# Designing a minibinder for a Pandoraea MmcQ/YjbR protein

The target was an MmcQ/YjbR family DNA-binding protein from Pandoraea.

Target sequence: MPSSIRNSLLWIFDVFERDDTFMHKRMFGAEAAYLNGRQCVAVIDRDPPWDGLLVCTSREHHASLIEEMPALRPHPVLGKWLYIPQSEIEFEAVVERVTKLVLAGDSRIGIEPKPRKPRKSVKKRASSL

Starting binder: QNKALKQLYELFEFTILQNPELAERYRRFKEAGYYRGFGSEEAIEEFQRLLRELIAQQGEYDSFADNAEEYLERELRKLRRQ

In silico complex, binder last:
């Protein structure tokens, strides 16, 4: 296959290979790791802010994850995801910590895909109408 | 112009171009974007339609794609308030 798509961060998934529930999926210009059917992390090697490790989580878990790993920050486009650029000094240490949490099944990381209904227009809590 | 939007479009480009139902619309979208810019209300609306059709074909919720759609909604709201 042509090597025109480069993702130098695929080594991050090596630790998941021993887990029977691991599934590697190419996902919209990124490489994603699923464990136990949950989308857990993605790696991407493009221009910032698409360069590094992206952690699939929800906003309620941001504070506790950032307290453990202060170099994580909310992704500027994918607001529910946390992110660390590969240029960060702590990058490898954070990668090691995140992958251990994922392997341990930490409930803060990973979103289960759900069967999809036809989407209707979603309004935020519209009680403010 | 709006680099964040162009980067987001490029993330989905490969997948869209592999979809025979969407590929020509995407090519026209890119051509128009080079002329009018990628940050206009018209550009964001057209890409939003393409993304929604792509997501609908998946049959499953995907946090990455859903968050991208939410970002586009926020950008549209900003433009419509100006």
């Amino acid at each position: 296959m042509p090597s025109s798509i480069r993702n130098s961060l695929l080594w991050i998934f090596d630790v998941f290979e021993r887990d029977d529930t691991f599934m590697h999926k190419r996902m919209f210009g990124a490489e994603a790791a699923y464990l136990n059917g949950r989308q857990c992390v993605a790696v991407i090697d493009r221009d910032p802010p698409w360069d590094g490790l992206l952690v699939c989580t929800s906003r309620e878990h941001h504070a506790s994850l950032i307290e453990e790993m202060p170099a994580l920050r909310p992704h500027p486009v994918l607001g529910k995801w946390l992110y660390i650029p590969q240029s960060e000094i702590e990058f490898e240490a954070v990668v090691e910590r995140v992958t251990k949490l994922v392997l341990a099944g930490d409930s803060r990381i990973g979103i289960e895909p759900k069967p999809r209904k036809p989407r209707k227009s979603v309004k935020k809590r519209a009680s403010s109408l | 112009q709006n680099k964040a939007l162009k980067q987001l479009y490029e993330l989905f480009e490969f997948t869209i171009l592999q979809n025979p139902e969407l590929a020509e619309r995407y090519r026209r979208f890119k051509e128009a974007g080079y002329y009018r810019g990628f940050g206009s209300e018209e550009a964001i609306e057209e890409f939003q339609r393409l993304l929604r059709e792509l997501i609908a074909q998946q049959g499953e919720y995907d946090s990455f794609a859903d968050n991208a759609e939410e970002y586009l909604e926020r950008e549209l709201r900003k433009l419509r308030r100006q």

All structures and outcomes here came from computation, and none was measured in an experiment.

## Round 1: A4P and Q7K

Swapping in A4P and Q7K, both in the binder's first helix, weakened predicted binding. Gln7 had packed on target Trp50 and hydrogen-bonded to the backbone of target Pro48; Lys7 traded these for a salt bridge to target Asp47. Pro4 only grazed target Val77, and proline can strain a helix, so either swap could have been responsible. The starting design remained the template, the best design so far.

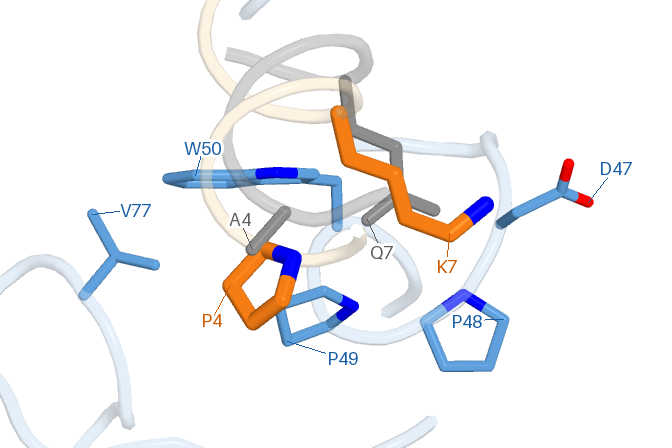
Q7K and A4P near target Asp47, Pro48, Trp50 and Val77, with old side chains gray, new ones orange and target residues blue. Here and below, any dashes link polar atoms that lie close in one sampled model; the discussion ignores those that don't recur across predictions.

## Round 2: L8G

With L8G, predicted binding was far weaker. Binder Leu8 had rested against target Trp50 and Val77, which glycine hardly reached. Removing the side chain probably left this hydrophobic patch uncovered and may also have loosened the helix. The template kept Leu8.

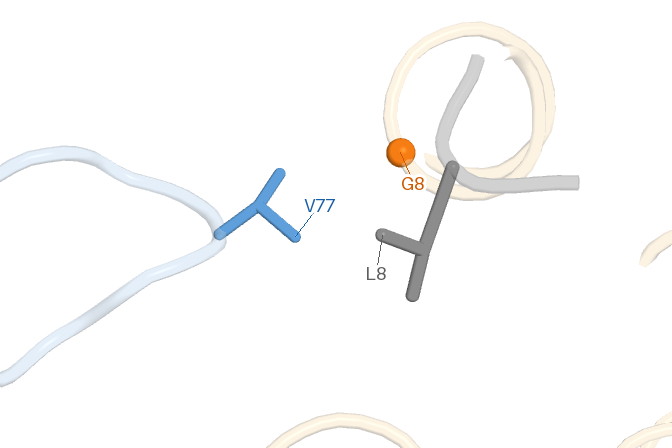
L8G beside target Val77, with the old binder superimposed on the new pose.

## Round 3: L8A and S63T

L8A with S63T also gave much weaker predicted binding and was dropped. Binder Ala8 still reached target Val77 but not Trp50, again suggesting a need for bulk. In the binder's fourth helix, Ser63 had hydrogen-bonded to target Trp81; Thr63 bonded to target Gln39 instead and packed against Cys56. The two effects could not be separated.

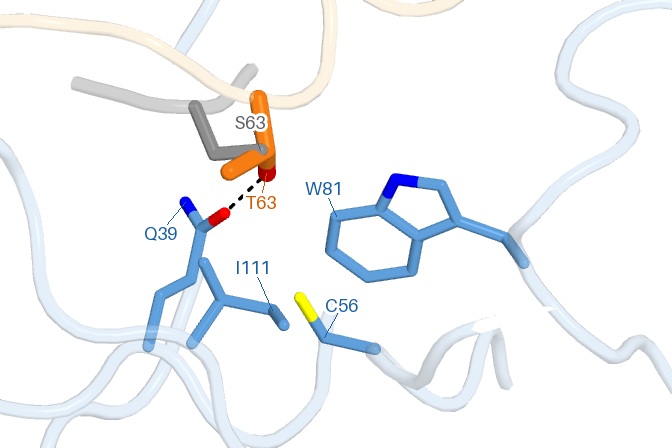
S63T among target Gln39, Cys56, Trp81 and Ile111.

## Round 4: A68S and Y71S

Predicted binding was far weaker after A68S and Y71S, and the pair was discarded. In the template, binder Tyr71 lay against target Val77, while Ala68 brushed target Leu78. Small polar serines would plausibly cover this greasy loop poorly, but the variant could not be placed reliably on the target, so its contacts were unknown.

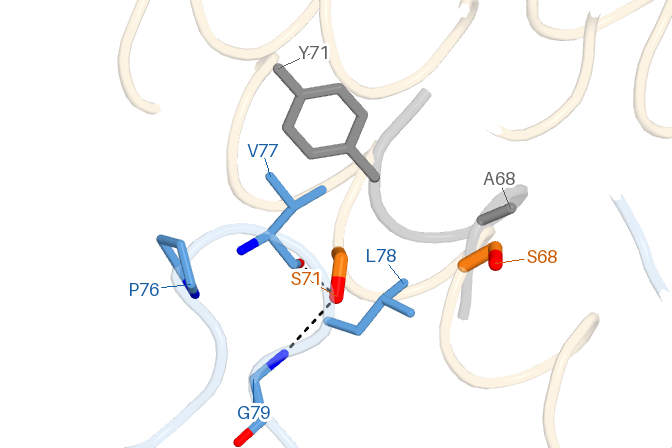
Y71S and A68S beside target Pro76, Val77, Leu78 and Gly79.

## Round 5: E10P and D66E

The pair E10P and D66E led to weaker predicted binding, leaving the template unchanged. Binder Asp66 had only grazed target Lys80, and the longer Glu66 formed a salt bridge with target Lys114. Pro10, like Glu10, scarcely met target Arg46, but its neighbors Gln7, Leu8 and Leu11 each lost contact with part of the target. Proline may have distorted the first helix.

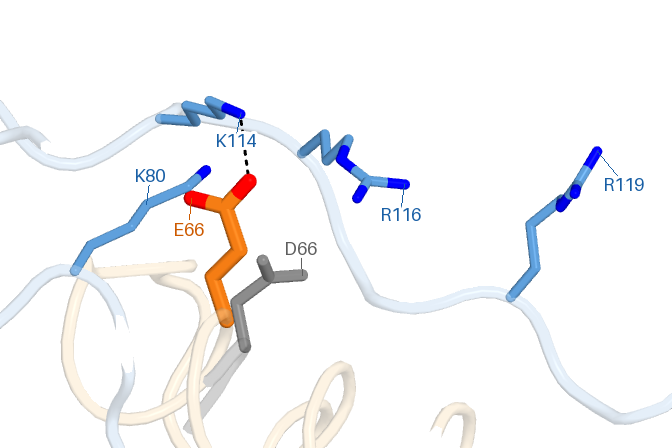
D66E near target Lys80, Lys114, Arg116 and Arg119.

## Round 6: F14M and L54R

F14M together with L54R weakened predicted binding and was not kept. Binder Phe14 had lain at the fringe near target Arg26, whereas Met14 reached target Phe28. However, binder Leu54, in the third helix, had packed on that same ring, and Arg54 found no stable partner. Binder Phe12 lost the ring too. A charged residue may have suited this hydrophobic cluster poorly.

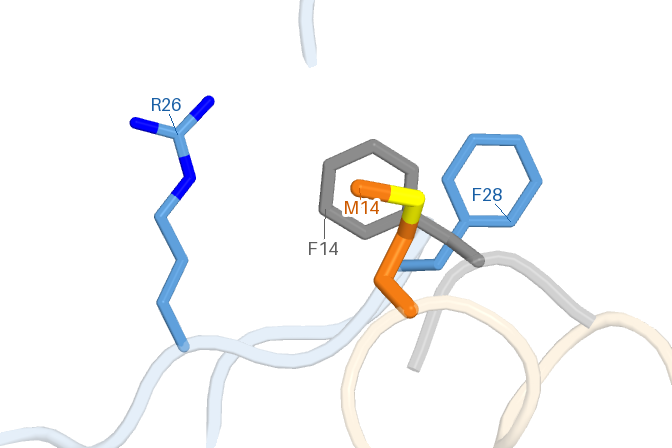
F14M near target Arg26 and Phe28.

## Round 7: Q7F and N67F

Two phenylalanine swaps, Q7F and N67F, made predicted binding much weaker and were rejected. Binder Phe7 packed on target Pro49 and Val77 but lacked glutamine's hydrogen bond to Pro48. Binder Phe67 kept asparagine's packing on target Leu78, Lys80 and Trp81, yet could not bond to the backbone of Gly79 and Lys80. The lost amides likely mattered, though neither swap was tried alone.

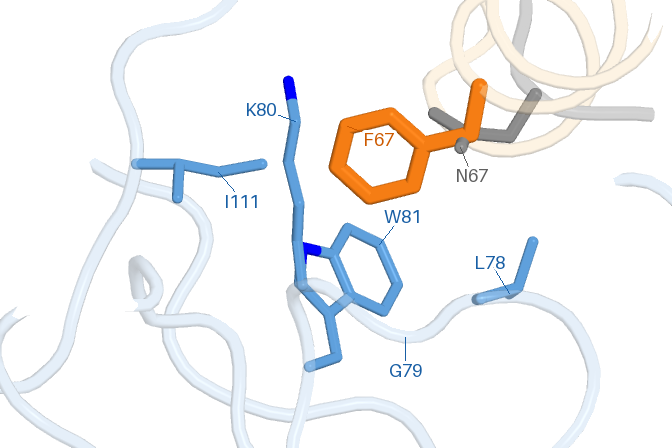
N67F against target Leu78, Gly79, Lys80 and Trp81.

## Round 8: E10A and F14Q

E10A and F14Q strengthened predicted binding, and both entered the template. Binder Ala10 was as marginal to target Arg46 as Glu10 had been, and Gln14 held no lasting contact in place of Phe14's light touch on target Arg26. Elsewhere, binder Asp62 gained a hydrogen bond to target Gln39, and binder Phe64 reached target Trp50. The contacts offered no clear explanation, since that Asp62 bond had also appeared in rejected designs.

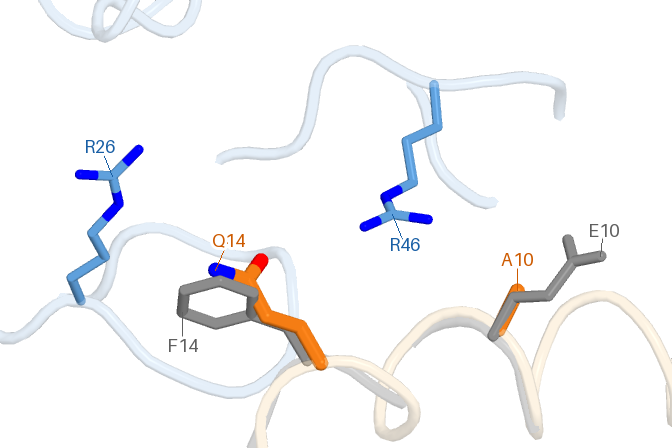
F14Q and E10A near target Arg26 and Arg46.

## Round 9: E70F

Predicted binding became weaker with E70F. Binder Glu70 had formed a salt bridge with target Lys80; phenylalanine lay against Lys80 and Arg59 but could not balance their positive charge. Binder Gln7 and Leu8 also lost their packing on target Trp50. An acid seemed to suit this basic patch better, and Glu70 stayed.

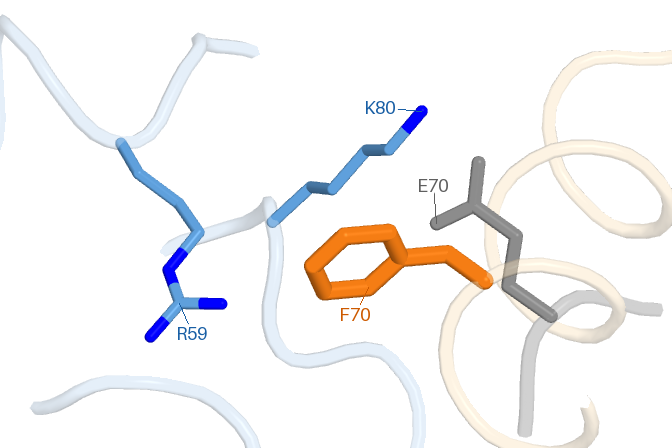
E70F beside target Arg59 and Lys80.

## Round 10: A10E and A65Y

Combining A10E with A65Y gave weaker predicted binding, so neither was retained. The restored binder Glu10 made no persistent contact, where alanine had skimmed target Arg46. Binder Tyr65 packed on target Phe28, as Ala65 had, while neighboring Phe64 lost target Ala30, Ile44 and Trp50. The larger ring may have shifted Phe64, although undoing E10A could also have contributed.

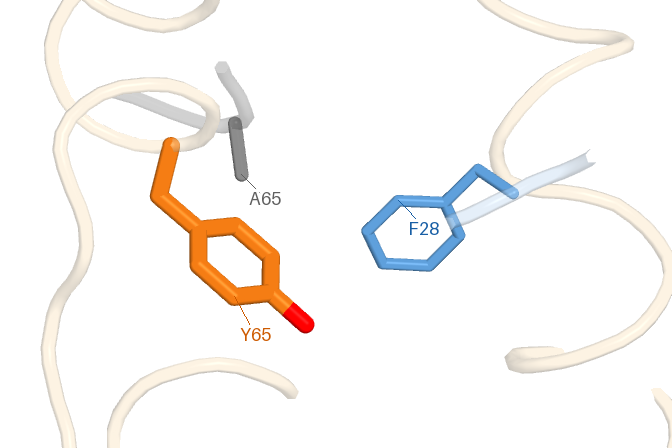
A65Y next to target Phe28.

## Round 11: A68L

On its own, A68L weakened predicted binding. Binder Leu68 packed on target Leu78, which alanine had only brushed, but binder Gln7 lost target Trp50, Leu8 lost Val77 and Phe64 lost Ala30. The added bulk apparently disturbed established packing, and the template kept alanine.

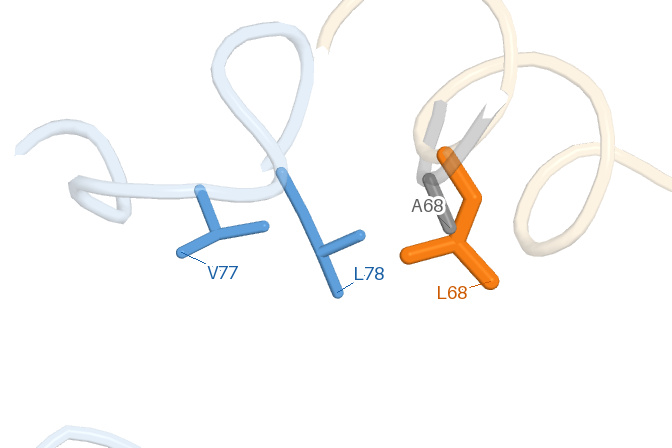
A68L beside target Val77 and Leu78.

## Round 12: F12I

F12I left predicted binding weaker than the template's and was set aside. Binder Phe12 had packed against target Phe28, whereas isoleucine made no stable contact with the target. Being hydrophobic was apparently insufficient: the shorter, branched side chain probably lacked the reach of the aromatic ring.

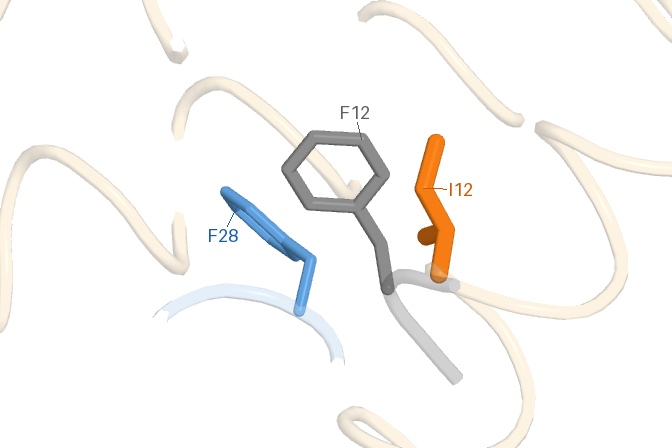
F12I near target Phe28.

## Round 13: A68Y and E70R

With A68Y and E70R, predicted binding was again weaker, and the template stood. Binder Tyr68 extended beyond alanine's reach to pack on target Trp50 and Leu78, but binder Leu8 lost Trp50 and Val77. Binder Arg70 replaced the salt bridge to target Lys80 with a like charge nearby. Crowding and repulsion were both plausible causes, consistent with rounds 11 and 9.

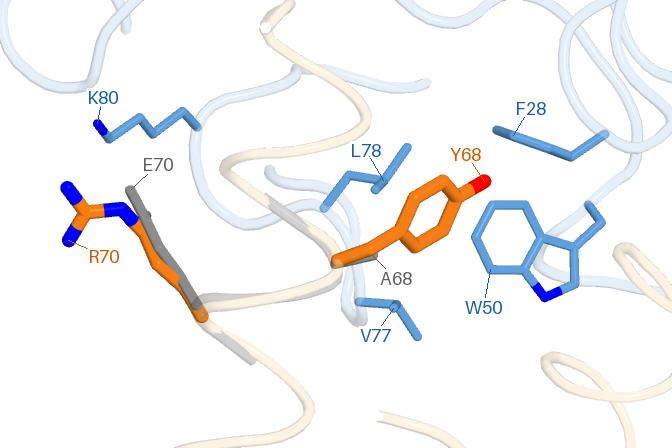
A68Y and E70R near target Trp50, Val77, Leu78 and Lys80.

## Round 14: F64L

The swap F64L made predicted binding weaker. Binder Phe64 had sat among target Phe28, Ala30, Ile44, Trp50, Leu78 and Trp81, and leucine retained only Phe28 and Leu78. The smaller side chain probably underfilled this broad hydrophobic pocket, so Phe64 remained.

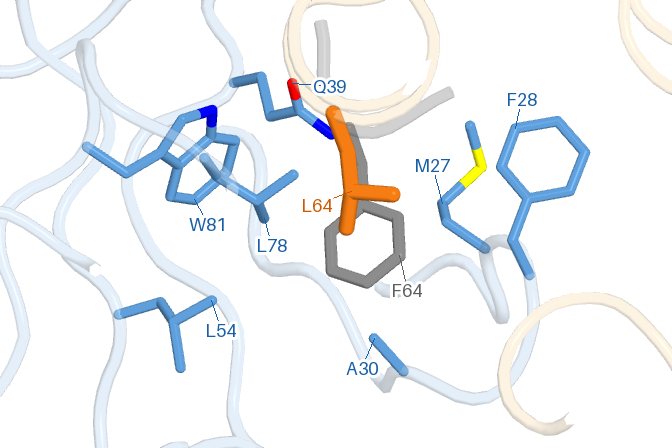
F64L among target Phe28, Ala30, Leu78 and Trp81.

## Round 15: L11F

Predicted binding was stronger with L11F, which joined the template. Binder Leu11 had packed on target Arg46 and Trp50. Phe11 gave up Arg46 but kept Trp50 and the backbone hydrogen bond to target Gly29, while spreading across Phe28, Gly29, Ala30 and Ile44. Binder Phe64 ceded Ile44 and Trp50, suggesting that the two rings now shared the hydrophobic surface and covered it more effectively.

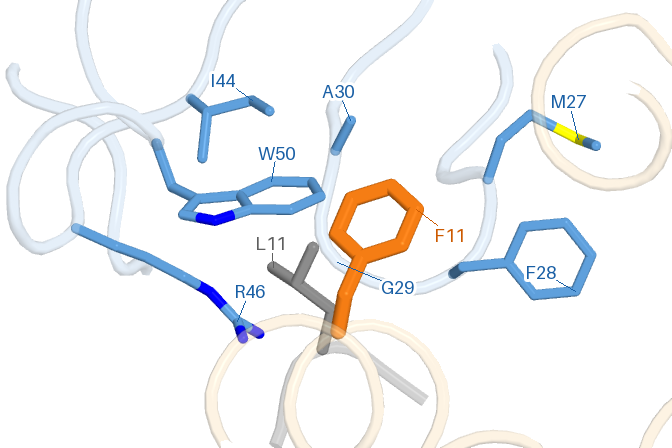
L11F among target Phe28, Gly29, Ala30, Ile44, Arg46 and Trp50.

## Round 16: S63D

S63D made predicted binding far weaker and was not adopted. Binder Asp63 preserved serine's hydrogen bonds to target Gln39 and Trp81 and even added a salt bridge to target Lys80. Nearby, however, binder Tyr61 lost its backbone bond to target Lys114, and Asp62 lost its bond to Gln39. As with threonine, a side chain larger than serine may have fitted poorly, though the contacts did not fully explain so large a loss.

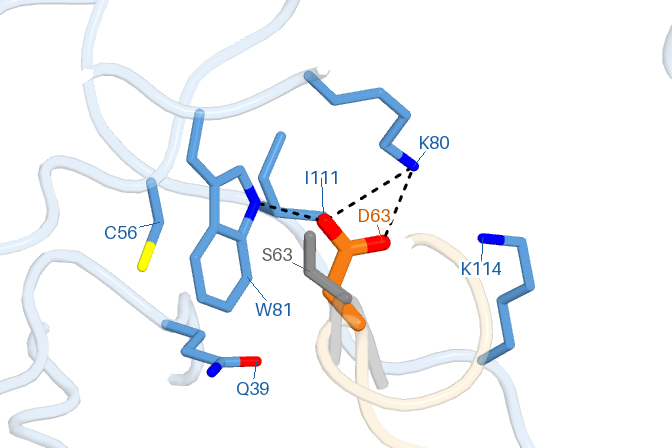
S63D near target Gln39, Lys80, Trp81 and Lys114.

## The final design

The best design was the round 15 template, carrying E10A, L11F and F14Q. Its predicted binding was far stronger than the starting binder's, and its interface was modelled with confidence.

Final binder: QNKALKQLYAFFEQTILQNPELAERYRRFKEAGYYRGFGSEEAIEEFQRLLRELIAQQGEYDSFADNAEEYLERELRKLRRQ

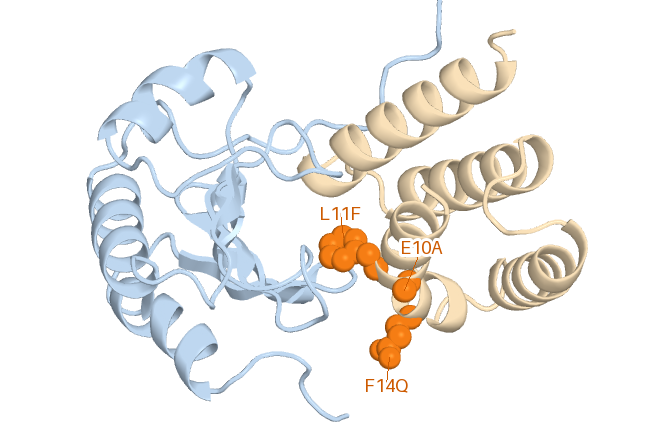
The final complex, with the target pale blue, the binder pale orange and side chains that differ from the start as orange spheres.

## What this target wants from a binder

The predictions favored hydrophobic coverage of the target's Phe28, Ala30, Ile44, Trp50, Val77 and Leu78. Phenylalanine outperformed leucine at binder positions 11 and 64, and isoleucine at 12, while Leu8 needed its bulk. Binder Leu54 on target Phe28 and Tyr71 on target Val77 completed this surface, though each was changed only in a pair.

Around that core, the predictions favored specific polar side chains: binder Ser63 bonding to target Trp81, and Glu70 facing target Arg59 and Lys80. Paired swaps also supported binder Gln7 and Asn67, whose amides bonded to target backbone, and the combination of Ala10 and Gln14.

They disfavored shrinking the hydrophobic anchors, enlarging binder Ser63 or Ala68, and removing the acid at position 70. Less certainly, they argued against proline in the first helix and arginine at position 54. A new salt bridge or packing contact did not ensure stronger predicted binding, especially when neighboring contacts were lost.